Student: One glutamate in this site sits among hydrophobic side chains and pairs with a binder arginine. It belongs to a NERD domain-containing protein from Planococcaceae, the target of an 83-residue minibinder.

The target sequence is: MPEHHPQRQFLQVELYRSAAGERGETRLARKLVEFSPEENYRFLQNVCLSLGEWKIQIDGLLLTERGAIIVESKNISGQLYFDHQTGEFARTDIEGQRTVMEDPTIQLNKNIRFLTKFFKMNKIQLPIKGIVVFTSKQCEFITKPQNSVVCKTYQLIDHLFHILNSFPDMNTQPNLSKIDKLLQKHQTPYKRLPLCQLYTIAFAELKPGIFCASCKNHRMFRKYRCGWMCELCQTVDLHAFETTVQEYFSLVHTQLSNKQLRQFCNIDSPFVASRLLSTFDFEIAGALRNRTYQLKNKD

The starting binder is: SMMKMFQEFKALIGRLMIPTEDKIEMAEEYLKGVQFEIKEVKEDSDDDDEDDEIELKELEEIEKEVKELLEDLREELEEEKKQ

Computed backbone of the complex, before any changes:
């Protein structure tokens, strides 16, 4: 029975989102070097927080003595339209192709509401405002936004000072170091799910084994004190196990058990698997039959 | 990083137990995505911006790698037909 593999469109979409996001974040960070107010401030990138099931990711957060400023970046080229009646946001490229997207000012407002609640729950009295920065050099606003919460990169610094000067006077100065530490403590890093979980690919659909990088489809076997050797080309790879473990975490799950290692690597002996697991510097949780292994310092 | 994303895709392709023809289609779609991003960077690029040049070089390296993967998959398919 012929079947479609729906994951094909995912890979294209994820590449586009990753590339555009990295360009925007880089351009934002570089521009903010020019932001030098005469008061203490901190700039935090990729602040990921949750309140129960409510999760947000903030591209940039400026903590100042007068207030917090959420800075969201969008790296979108072409002719941009903000529809005042529907709240829709659209882009027309050079070939006339129209794409409707979520209005970034709506997302900004959601992030402001989230952070306002988060600060209130943690007894932080710091007003919050925000701005959306269009970082593409080739963007044109065809229908101009009605408010000042949207700007291009070259306008950013002036808009930030305007926002900073718009904060009300405060009776007490905030402890920015304490707020920074609180946010770091509550970070819930945004991490893309392993590919098989994201696209509902069963573990059984994956070919088990430790494979030779040179021969591609040929399995390697462990050679005493020499690491791993390909049966076909006899290439020795000291890091074949480590590479295979990284593949497991990329494809299958964020936690690894002895049984899962045996299944993924095509290893029969739980004792061989246990010895291999001891050769890699994992973060270990649980004991005995419930022991799991994780990568350290996941960003 | 975009290169890490490609390496994850390559690892998936290498392990999926599906027909080689389907793997080729997946890699062809990936290549289209890379080529789209190359076009976007070129249209949005500033000749004086080092970051744009670095990103373009990374994307072009990924394009080369995807084409190599496609060559390998097509060779694998031809070997399967000889059986």
């Amino acid at each position: 029975m012929p079947e479609h593999h729906p994951q094909r469109q995912f890979l294209q979409v994820e590449l586009y989102r990753s590339a555009a996001g990295e360009r925007g974040e880089t351009r934002l960070a570089r521009k903010l070097v020019e932001f030098s107010p005469e008061e203490n401030y901190r700039f935090l990138q990729n602040v990921c927080l949750s309140l129960g099931e409510w999760k947000i990711q903030i591209d940039g957060l400026l903590l100042t003595e007068r207030g917090a400023i959420i800075v969201e970046s969008k790296n979108i080229s072409g002719q941009l339209y903000f529809d005042h009646q529907t709240g829709e946001f659209a882009r027309t490229d050079i070939e006339g192709q129209r794409t409707v997207m979520e209005d970034p000012t709506i997302q900004l407002n959601k992030n402001i509401r989230f952070l306002t609640k988060f600060f209130k729950m943690n007894k932080i009295q710091l007003p919050i405002k925000g701005i959306v920065v269009f970082t593409s050099k080739q963007c044109e606003f065809i229908t101009k936004p009605q408010n000042s919460v949207v700007c291009k990169t070259y306008q950013l610094i002036d808009h930030l000072f305007h926002i900073l000067n718009s904060f009300p006077d405060m009776n007490t100065q905030p402890n920015l170091s304490k707020i920074d530490k609180l946010l770091q403590k509550h970070q819930t890093p945004y991490k893309r799910l392993p590919l098989c979980q994201l696209y509902t690919i069963a573990f059984a659909e994956l070919k088990p084994g430790i494979f030779c990088a040179s021969c591609k489809n040929h399995r390697m076997f462990r050679k005493y004190r020499c690491g791993w050797m390909c049966e076909l080309c006899q290439t020795v790879d000291l890091h074949a196990f480590e590479t295979t473990v990284q593949e497991y975490f990329s494809l299958v799950h964020t936690q690894l058990s002895n049984k899962q290692l045996r299944q993924f690597c095509n290893i029969d002996s739980p004792f061989v698997a246990s010895r291999l697991l001891s050769t890699f510097d994992f973060e270990i949780a649980g004991a005995l039959r419930n022991r799991t292994y994780q990568l350290k310092n996941k960003d | 990083s975009m290169m890490k994303m490609f390496q994850e895709f390559k690892a998936l392709i290498g392990r999926l137990m599906i027909p080689t023809e389907d793997k080729i289609e997946m890699a062809e779609e990936y290549l289209k995505g890379v080529q789209f991003e190359i076009k976007e960077v070129k249209e949005d690029s500033d000749d004086d911006d080092e970051d744009d040049e670095i990103e373009l070089k990374e994307l072009e390296e990924i394009e080369k790698e995807v084409k190599e993967l496609l060559e390998d998959l097509r060779e694998e398919l031809e070997e399967e037909k000889k059986q």

Tutor: Every structure and binding effect we discuss is computed, not measured. Each round mutates the best design so far, which we call the reference. Mutated residues are always the binder's.

Student: The first round puts histidine in place of Gly14, which grazes target Asn217 from the binder's first helix. What happens?

Tutor: It is predicted to be tolerated. His14 rests against target Lys216 without evident benefit, so the starting design remains the reference.

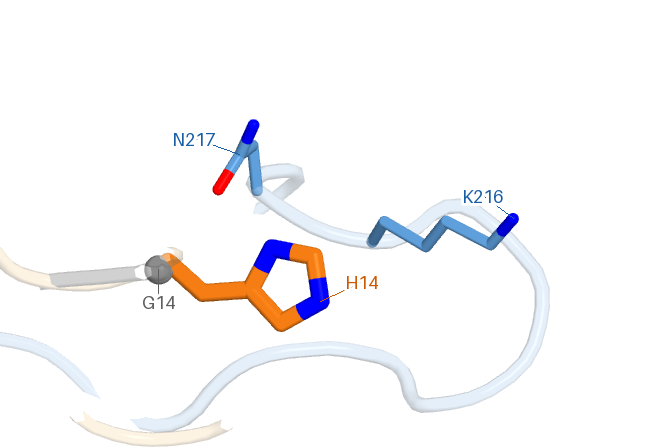
Histidine (orange) in place of Gly14 (gray), with target Lys216 and Asn217 in blue. Dashes in these pictures mark polar contacts in a single prediction; the discussion ignores those that don't recur across predictions.

Student: And glutamine in place of Glu65, a third-helix residue with no lasting target contact?

Tutor: The prediction is neutral, and the reference stands. Gln65 finds no steady partner either, which probably explains why.

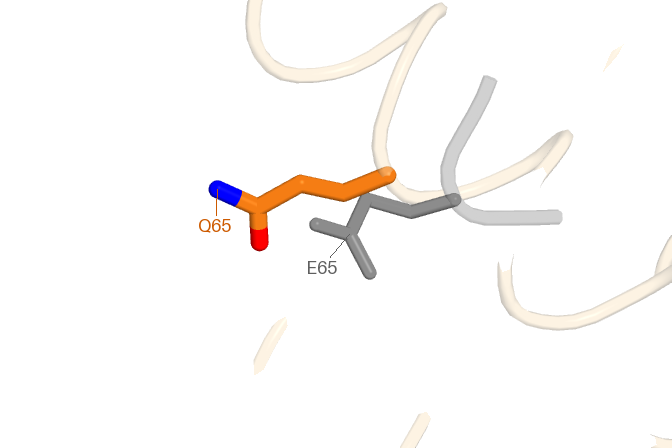
Glutamine in place of Glu65, with no target residue near enough to draw.

Student: Next come threonine in place of Glu8, arginine in place of Leu12, alanine in place of Glu29 and methionine in place of Glu76. On the target, Glu8 pairs with Arg192, Leu12 nestles against Leu195, Ile201 and Leu251, and the others make only glancing contact.

Tutor: Together they are predicted to be severely damaging, and are dropped. No reliable binding pose emerges. Forcing a charge into Leu12's hydrophobic patch is a plausible cause, though no mutation is isolated.

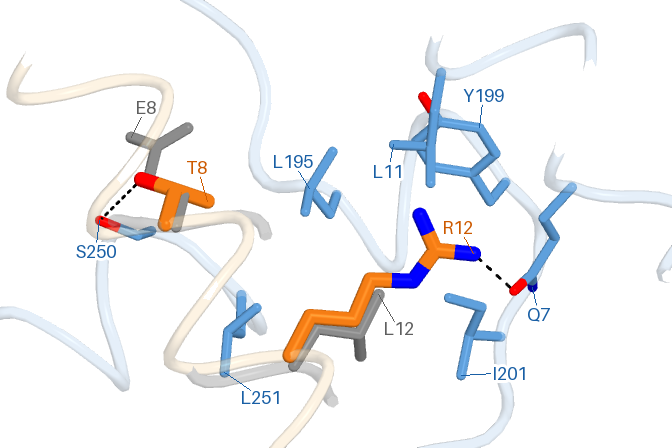
Arginine in place of Leu12 and threonine in place of Glu8, near target Leu195, Ile201, Ser250 and Leu251.

Student: What about lysine in place of Glu40, which hydrogen-bonds to target Ser77 and pairs with target Arg91 from the second helix?

Tutor: The charge reversal is predicted to be tolerated, but isn't kept. Lys40 sits near the target's like-charged Arg23, and binder Lys39 loses its salt bridge to target Glu95. These bridges apparently contribute little.

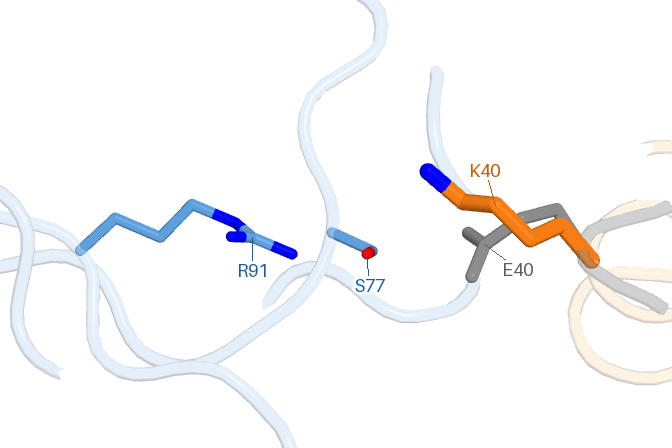
Lysine in place of Glu40, with target Ser77 and Arg91.

Student: Now we have glutamine in place of Glu25, histidine in place of Met26, phenylalanine in place of Tyr30 and histidine in place of Asp51. Glu25 and Met26 contact target Arg8, Tyr30 brushes target Leu15, and Asp51 lies against target Thr26.

Tutor: This set is predicted to be advantageous and becomes the reference. Gln25 gives up a salt bridge to target Arg8, while His26 stays against that arginine. Phe30 settles onto target Leu15, and His51 hydrogen-bonds to target Arg30. Either contact might help, but the credit can't be divided.

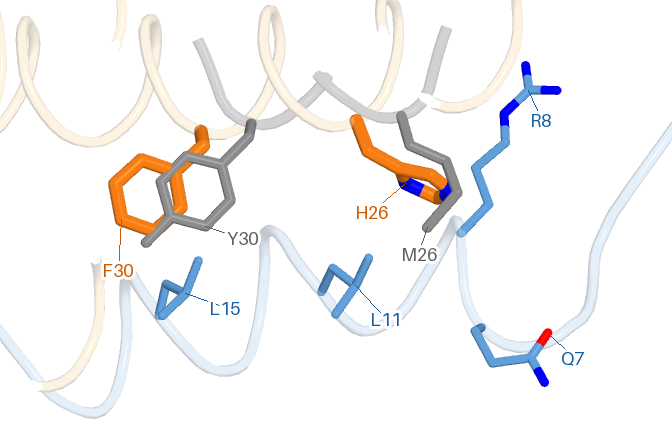
Histidine in place of Met26 and phenylalanine in place of Tyr30, with target Arg8, Leu11 and Leu15.

Student: How does tyrosine fare in place of Glu43, which only skims target Ile94 and Gln138?

Tutor: It is predicted to make little difference, so Glu43 stays. The ring lies against target Ser77, Ile94 and Gln138, but added contact need not improve a design.

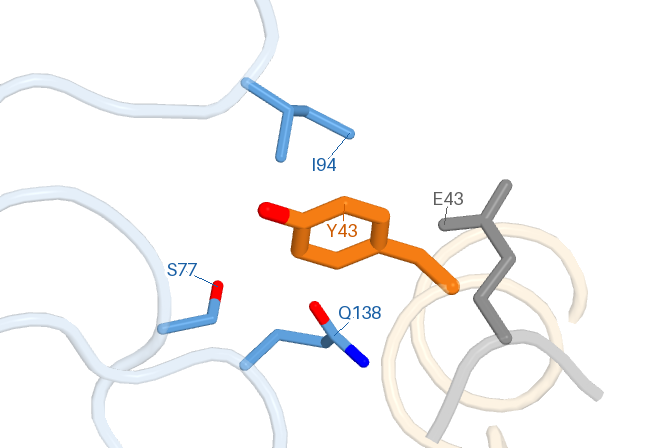
Tyrosine in place of Glu43, with target Ser77, Ile94 and Gln138.

Student: Then comes tryptophan in place of Arg15. This first-helix arginine pairs with the target glutamate I mentioned, Glu247. It also lies against target Leu206, Phe211 and Phe264, and hydrogen-bonds to the target backbone at Lys207 and Gly209.

Tutor: That is predicted to be highly damaging, and Arg15 is retained. Tryptophan keeps the backbone-to-backbone bond, makes hydrophobic contacts and even hydrogen-bonds to Glu247. It loses the salt bridge and arginine's side-chain bonds to the target backbone, suggesting that filling this pocket is not enough.

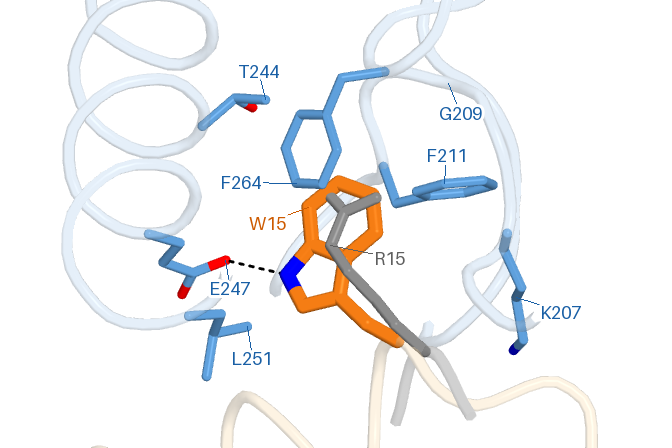
Tryptophan in place of Arg15, with target Lys207, Gly209, Phe211, Glu247 and Phe264.

Student: What of asparagine in place of both Leu12 and Arg15, in those same pockets, with glutamine in place of Glu37, which pairs with target Arg23?

Tutor: The combination is predicted to be severely damaging and is discarded. The binder can't be placed with confidence. Short, polar asparagines probably neither cover the hydrophobic patch nor reach target Glu247, though the individual effects are unknown.

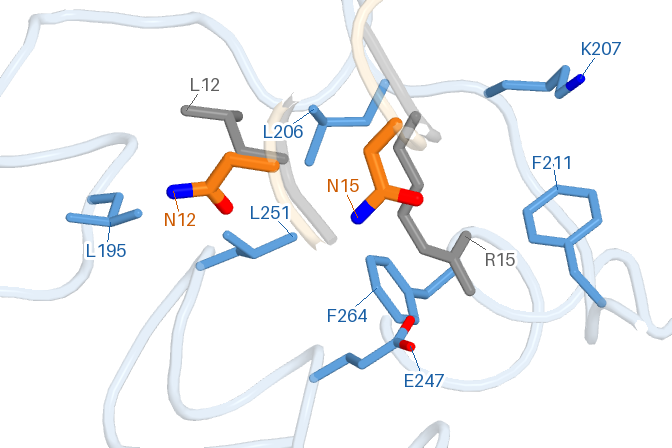
Asparagine in place of Arg15 and Leu12, laid onto the earlier design's pose, with target Leu195, Phe211, Glu247 and Leu251.

Student: Next are phenylalanine in place of Leu16, isoleucine in place of Phe30 and asparagine in place of Asp52. The old residues meet target Ile201, Leu15 and Lys137, respectively.

Tutor: They are predicted to be tolerated, leaving the reference unchanged. Phe16 touches target Ile201 and Glu205, Ile30 hardly reaches Leu15, and Asn52 loses the salt bridge to Lys137. Small gains and losses may cancel.

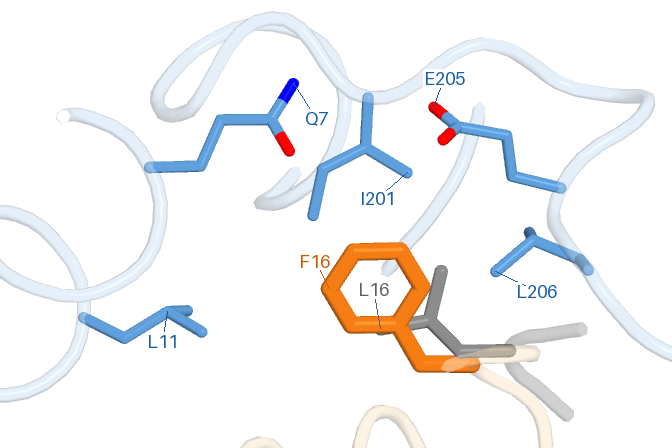
Phenylalanine in place of Leu16, with target Ile201, Glu205 and Leu206.

Student: And phenylalanine in place of Glu43, at the fringe of target Ile94 and Gln138?

Tutor: The predicted effect is neutral, and it isn't adopted. This ring covers the same surface as tyrosine, so an aromatic residue here seems insufficient by itself.

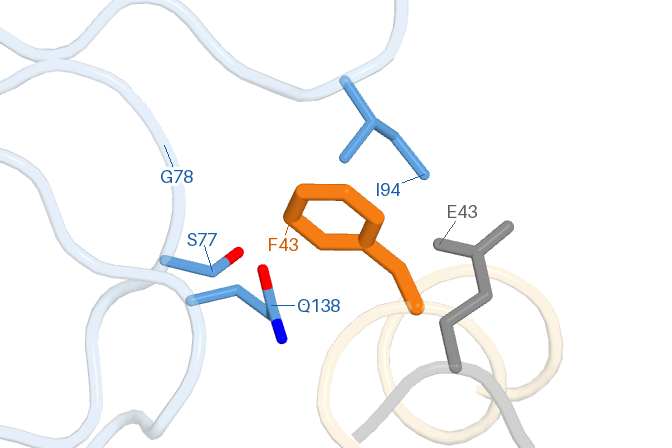
Phenylalanine in place of Glu43, with target Ser77, Ile94 and Gln138.

Student: What about aspartate in place of Glu8, which bonds to target Arg192 and Ser250?

Tutor: The shorter acid is predicted to be tolerated, probably because it preserves both the salt bridge and the hydrogen bond. The reference keeps Glu8.

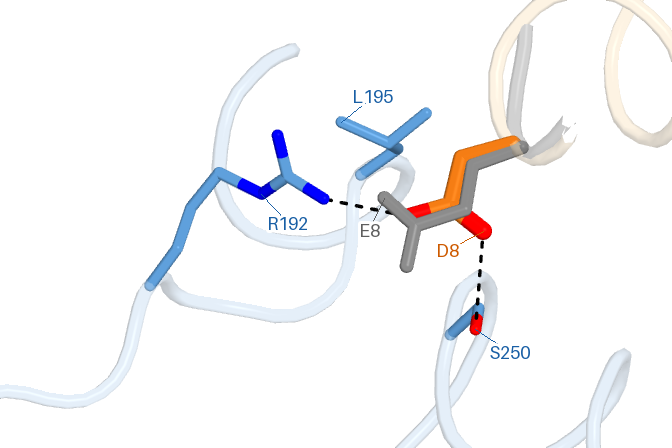
Aspartate in place of Glu8, with target Arg192, Leu195 and Ser250.

Student: Aspartate in place of Glu8 now joins serine in place of Leu12, tyrosine in place of Gly14 and phenylalanine in place of Met17. We've met the other positions; Met17, in a loop, lies along target Glu205, Leu206 and Lys207, bonding backbone to backbone with Glu205.

Tutor: This round is predicted to be strongly damaging, and nothing carries forward. Phe17 preserves the loop contacts and Tyr14 meets target Lys216, but Ser12 all but leaves the hydrophobic patch and Asp8 loses its salt bridge. I suspect the loss of Leu12, although it isn't mutated alone.

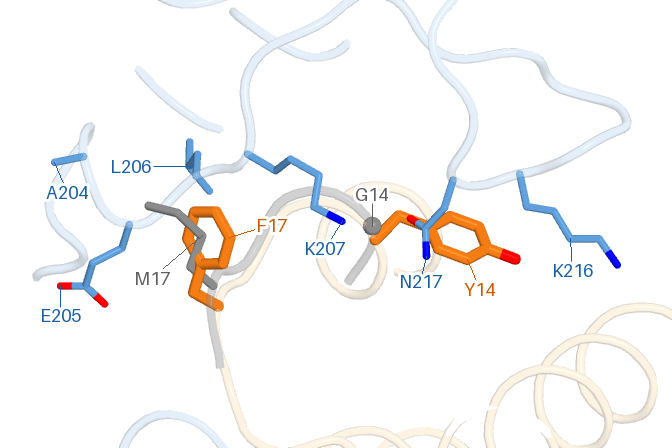
Phenylalanine in place of Met17 and tyrosine in place of Gly14, with target Glu205, Leu206, Lys207 and Lys216.

Student: How about glutamine in place of Glu55, which forms a salt bridge from the third helix to target Arg23?

Tutor: It is predicted to be advantageous, giving a new reference. Gln55 hydrogen-bonds to the target's Glu22, Arg23 and Ala19 backbone. A neutral amide likely suits this mixed-charge surface, since it both donates and accepts hydrogen bonds without repelling Glu22.

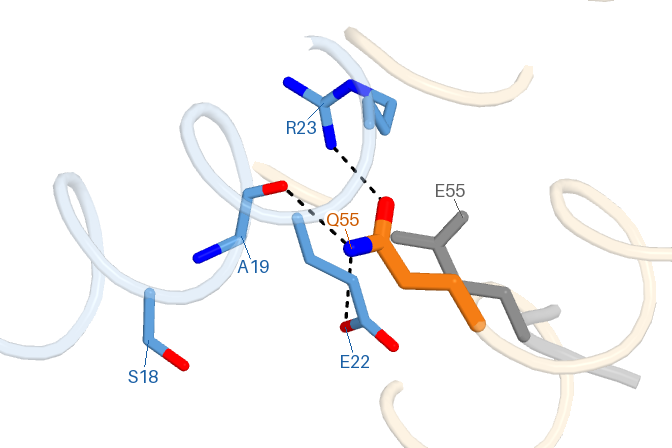
Glutamine in place of Glu55, with target Ala19, Glu22 and Arg23.

Student: Now take tryptophan in place of Glu8, glutamate in place of Gly33 and histidine in place of Glu37. The old glutamates pair with target Arg192 and Arg23, while Gly33 grazes target Gln12 and Leu15.

Tutor: These are predicted to be very damaging, so the reference holds. Both salt bridges disappear, yet all the new residues touch the target: Trp8 at Arg192, Leu195 and Ser250, Glu33 at Gln12 and Leu15, and His37 at Leu15 and Tyr16. Binder Leu16 and His26 lose contact with target Phe10. Added bulk may disturb the fit, but the contacts don't single out a cause.

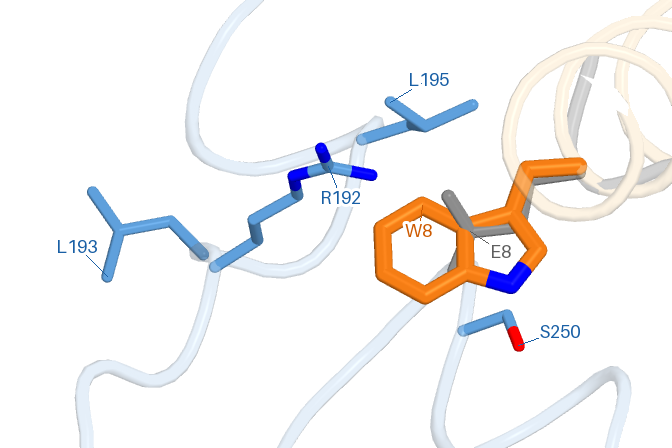
Tryptophan in place of Glu8, with target Arg192, Leu195 and Ser250.

Student: And tyrosine in place of Phe36, which has no steady partner in the reference?

Tutor: That is predicted to be tolerated, and isn't kept. Tyr36 hydrogen-bonds to target Arg91, perhaps gaining little over bonding to water.

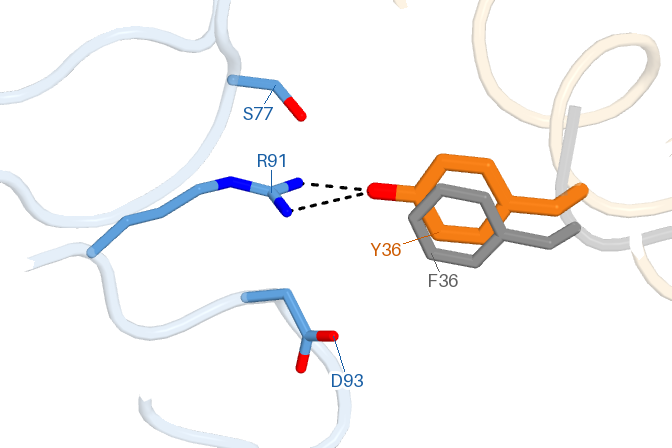
Tyrosine in place of Phe36, with target Ser77, Arg91 and Asp93.

Student: Next come isoleucine in place of Met17, valine in place of Glu37 and tyrosine in place of Glu43. On the target, Met17 follows the Glu205 loop, Glu37 touches Tyr16, Ala19 and Arg23, and Glu43 brushes Gln138.

Tutor: The trio is predicted to be advantageous and becomes the reference. Ile17 keeps the loop contacts, Val37 gives up the salt bridge and rests on target Leu15 and Tyr16, and Tyr43 covers target Ser77, Ile94 and Gln138. Better hydrophobic packing may be responsible. Since Tyr43 alone is neutral in an earlier reference, the gain probably involves the other mutations.

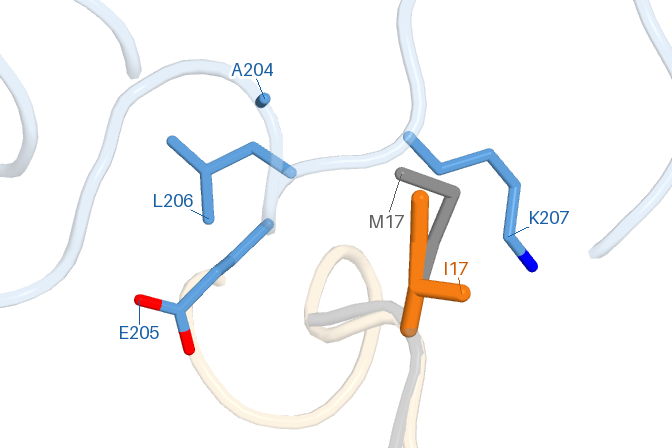
Isoleucine in place of Met17, with target Glu205, Leu206 and Lys207.

Student: What about tyrosine in place of Met2, leucine in place of Phe30 and histidine in place of Asp44? On the target, Met2 touches Leu15 and Ala19, and Phe30 now touches Leu11. Asp44 pairs with target Arg23 and Arg27 and hydrogen-bonds to Asn75, Ser136 and the Lys137 backbone.

Tutor: They are predicted to be damaging and are set aside. Tyr2 adds a hydrogen bond to target Glu22, and Leu30 still meets Leu11. His44 switches to target Tyr16, Ser77 and Arg91. Losing the aspartate's polar network is a likely cost, though it isn't isolated.

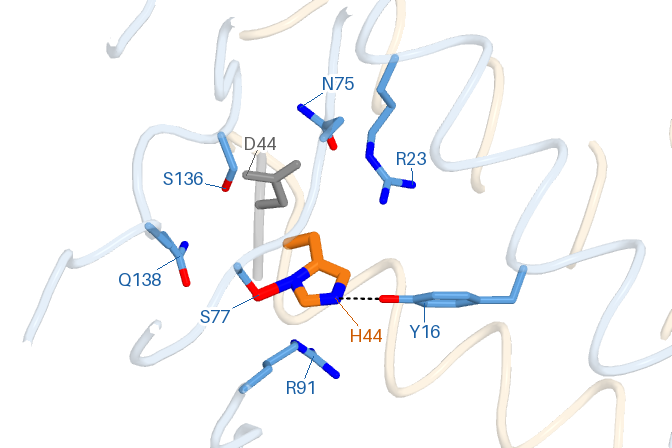
Histidine in place of Asp44, with target Tyr16, Arg23, Asn75, Ser77, Arg91 and Ser136.

Student: Which design is best overall?

Tutor: The reference from the sixteenth round, predicted to be far better than the start, with a confidently modelled interface. It carries Ile17, Gln25, His26, Phe30, Val37, Tyr43, His51 and Gln55.

Its sequence is: SMMKMFQEFKALIGRLIIPTEDKIQHAEEFLKGVQFVIKEVKYDSDDDDEHDEIQLKELEEIEKEVKELLEDLREELEEEKKQ

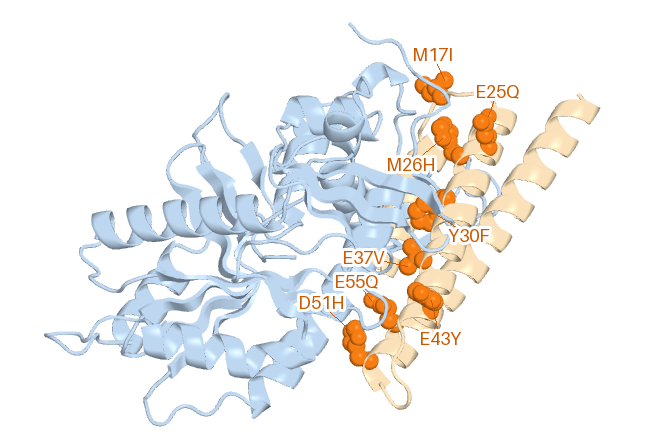
The final complex, with the target pale blue, the binder pale orange and side chains that differ from the start as orange spheres.

Student: So what does this target want from a binder?

Tutor: The predictions favor arginine at binder position 15, reaching target Glu247 and the nearby backbone, and glutamine at 55, beside target Glu22 and Arg23. Single mutations support both, and show that either acid serves at 8, opposite target Arg192.

Combined mutations suggest, less firmly, leucine at 12 for the target's Leu195, Ile201 and Leu251 patch, and aspartate at 44 for its Arg23 and Arg27. They also favor hydrophobic residues at 17, along the target's Glu205 loop, and at 30 and 37, against its Leu11, Leu15 and Tyr16.

The predictions argue against polar or charged residues at 12, trading Arg15's bonds for bulk, and changing 8, 33 and 37 to larger residues together. Extra contacts at 14, 36 or 43 alone bring no clear predicted gain.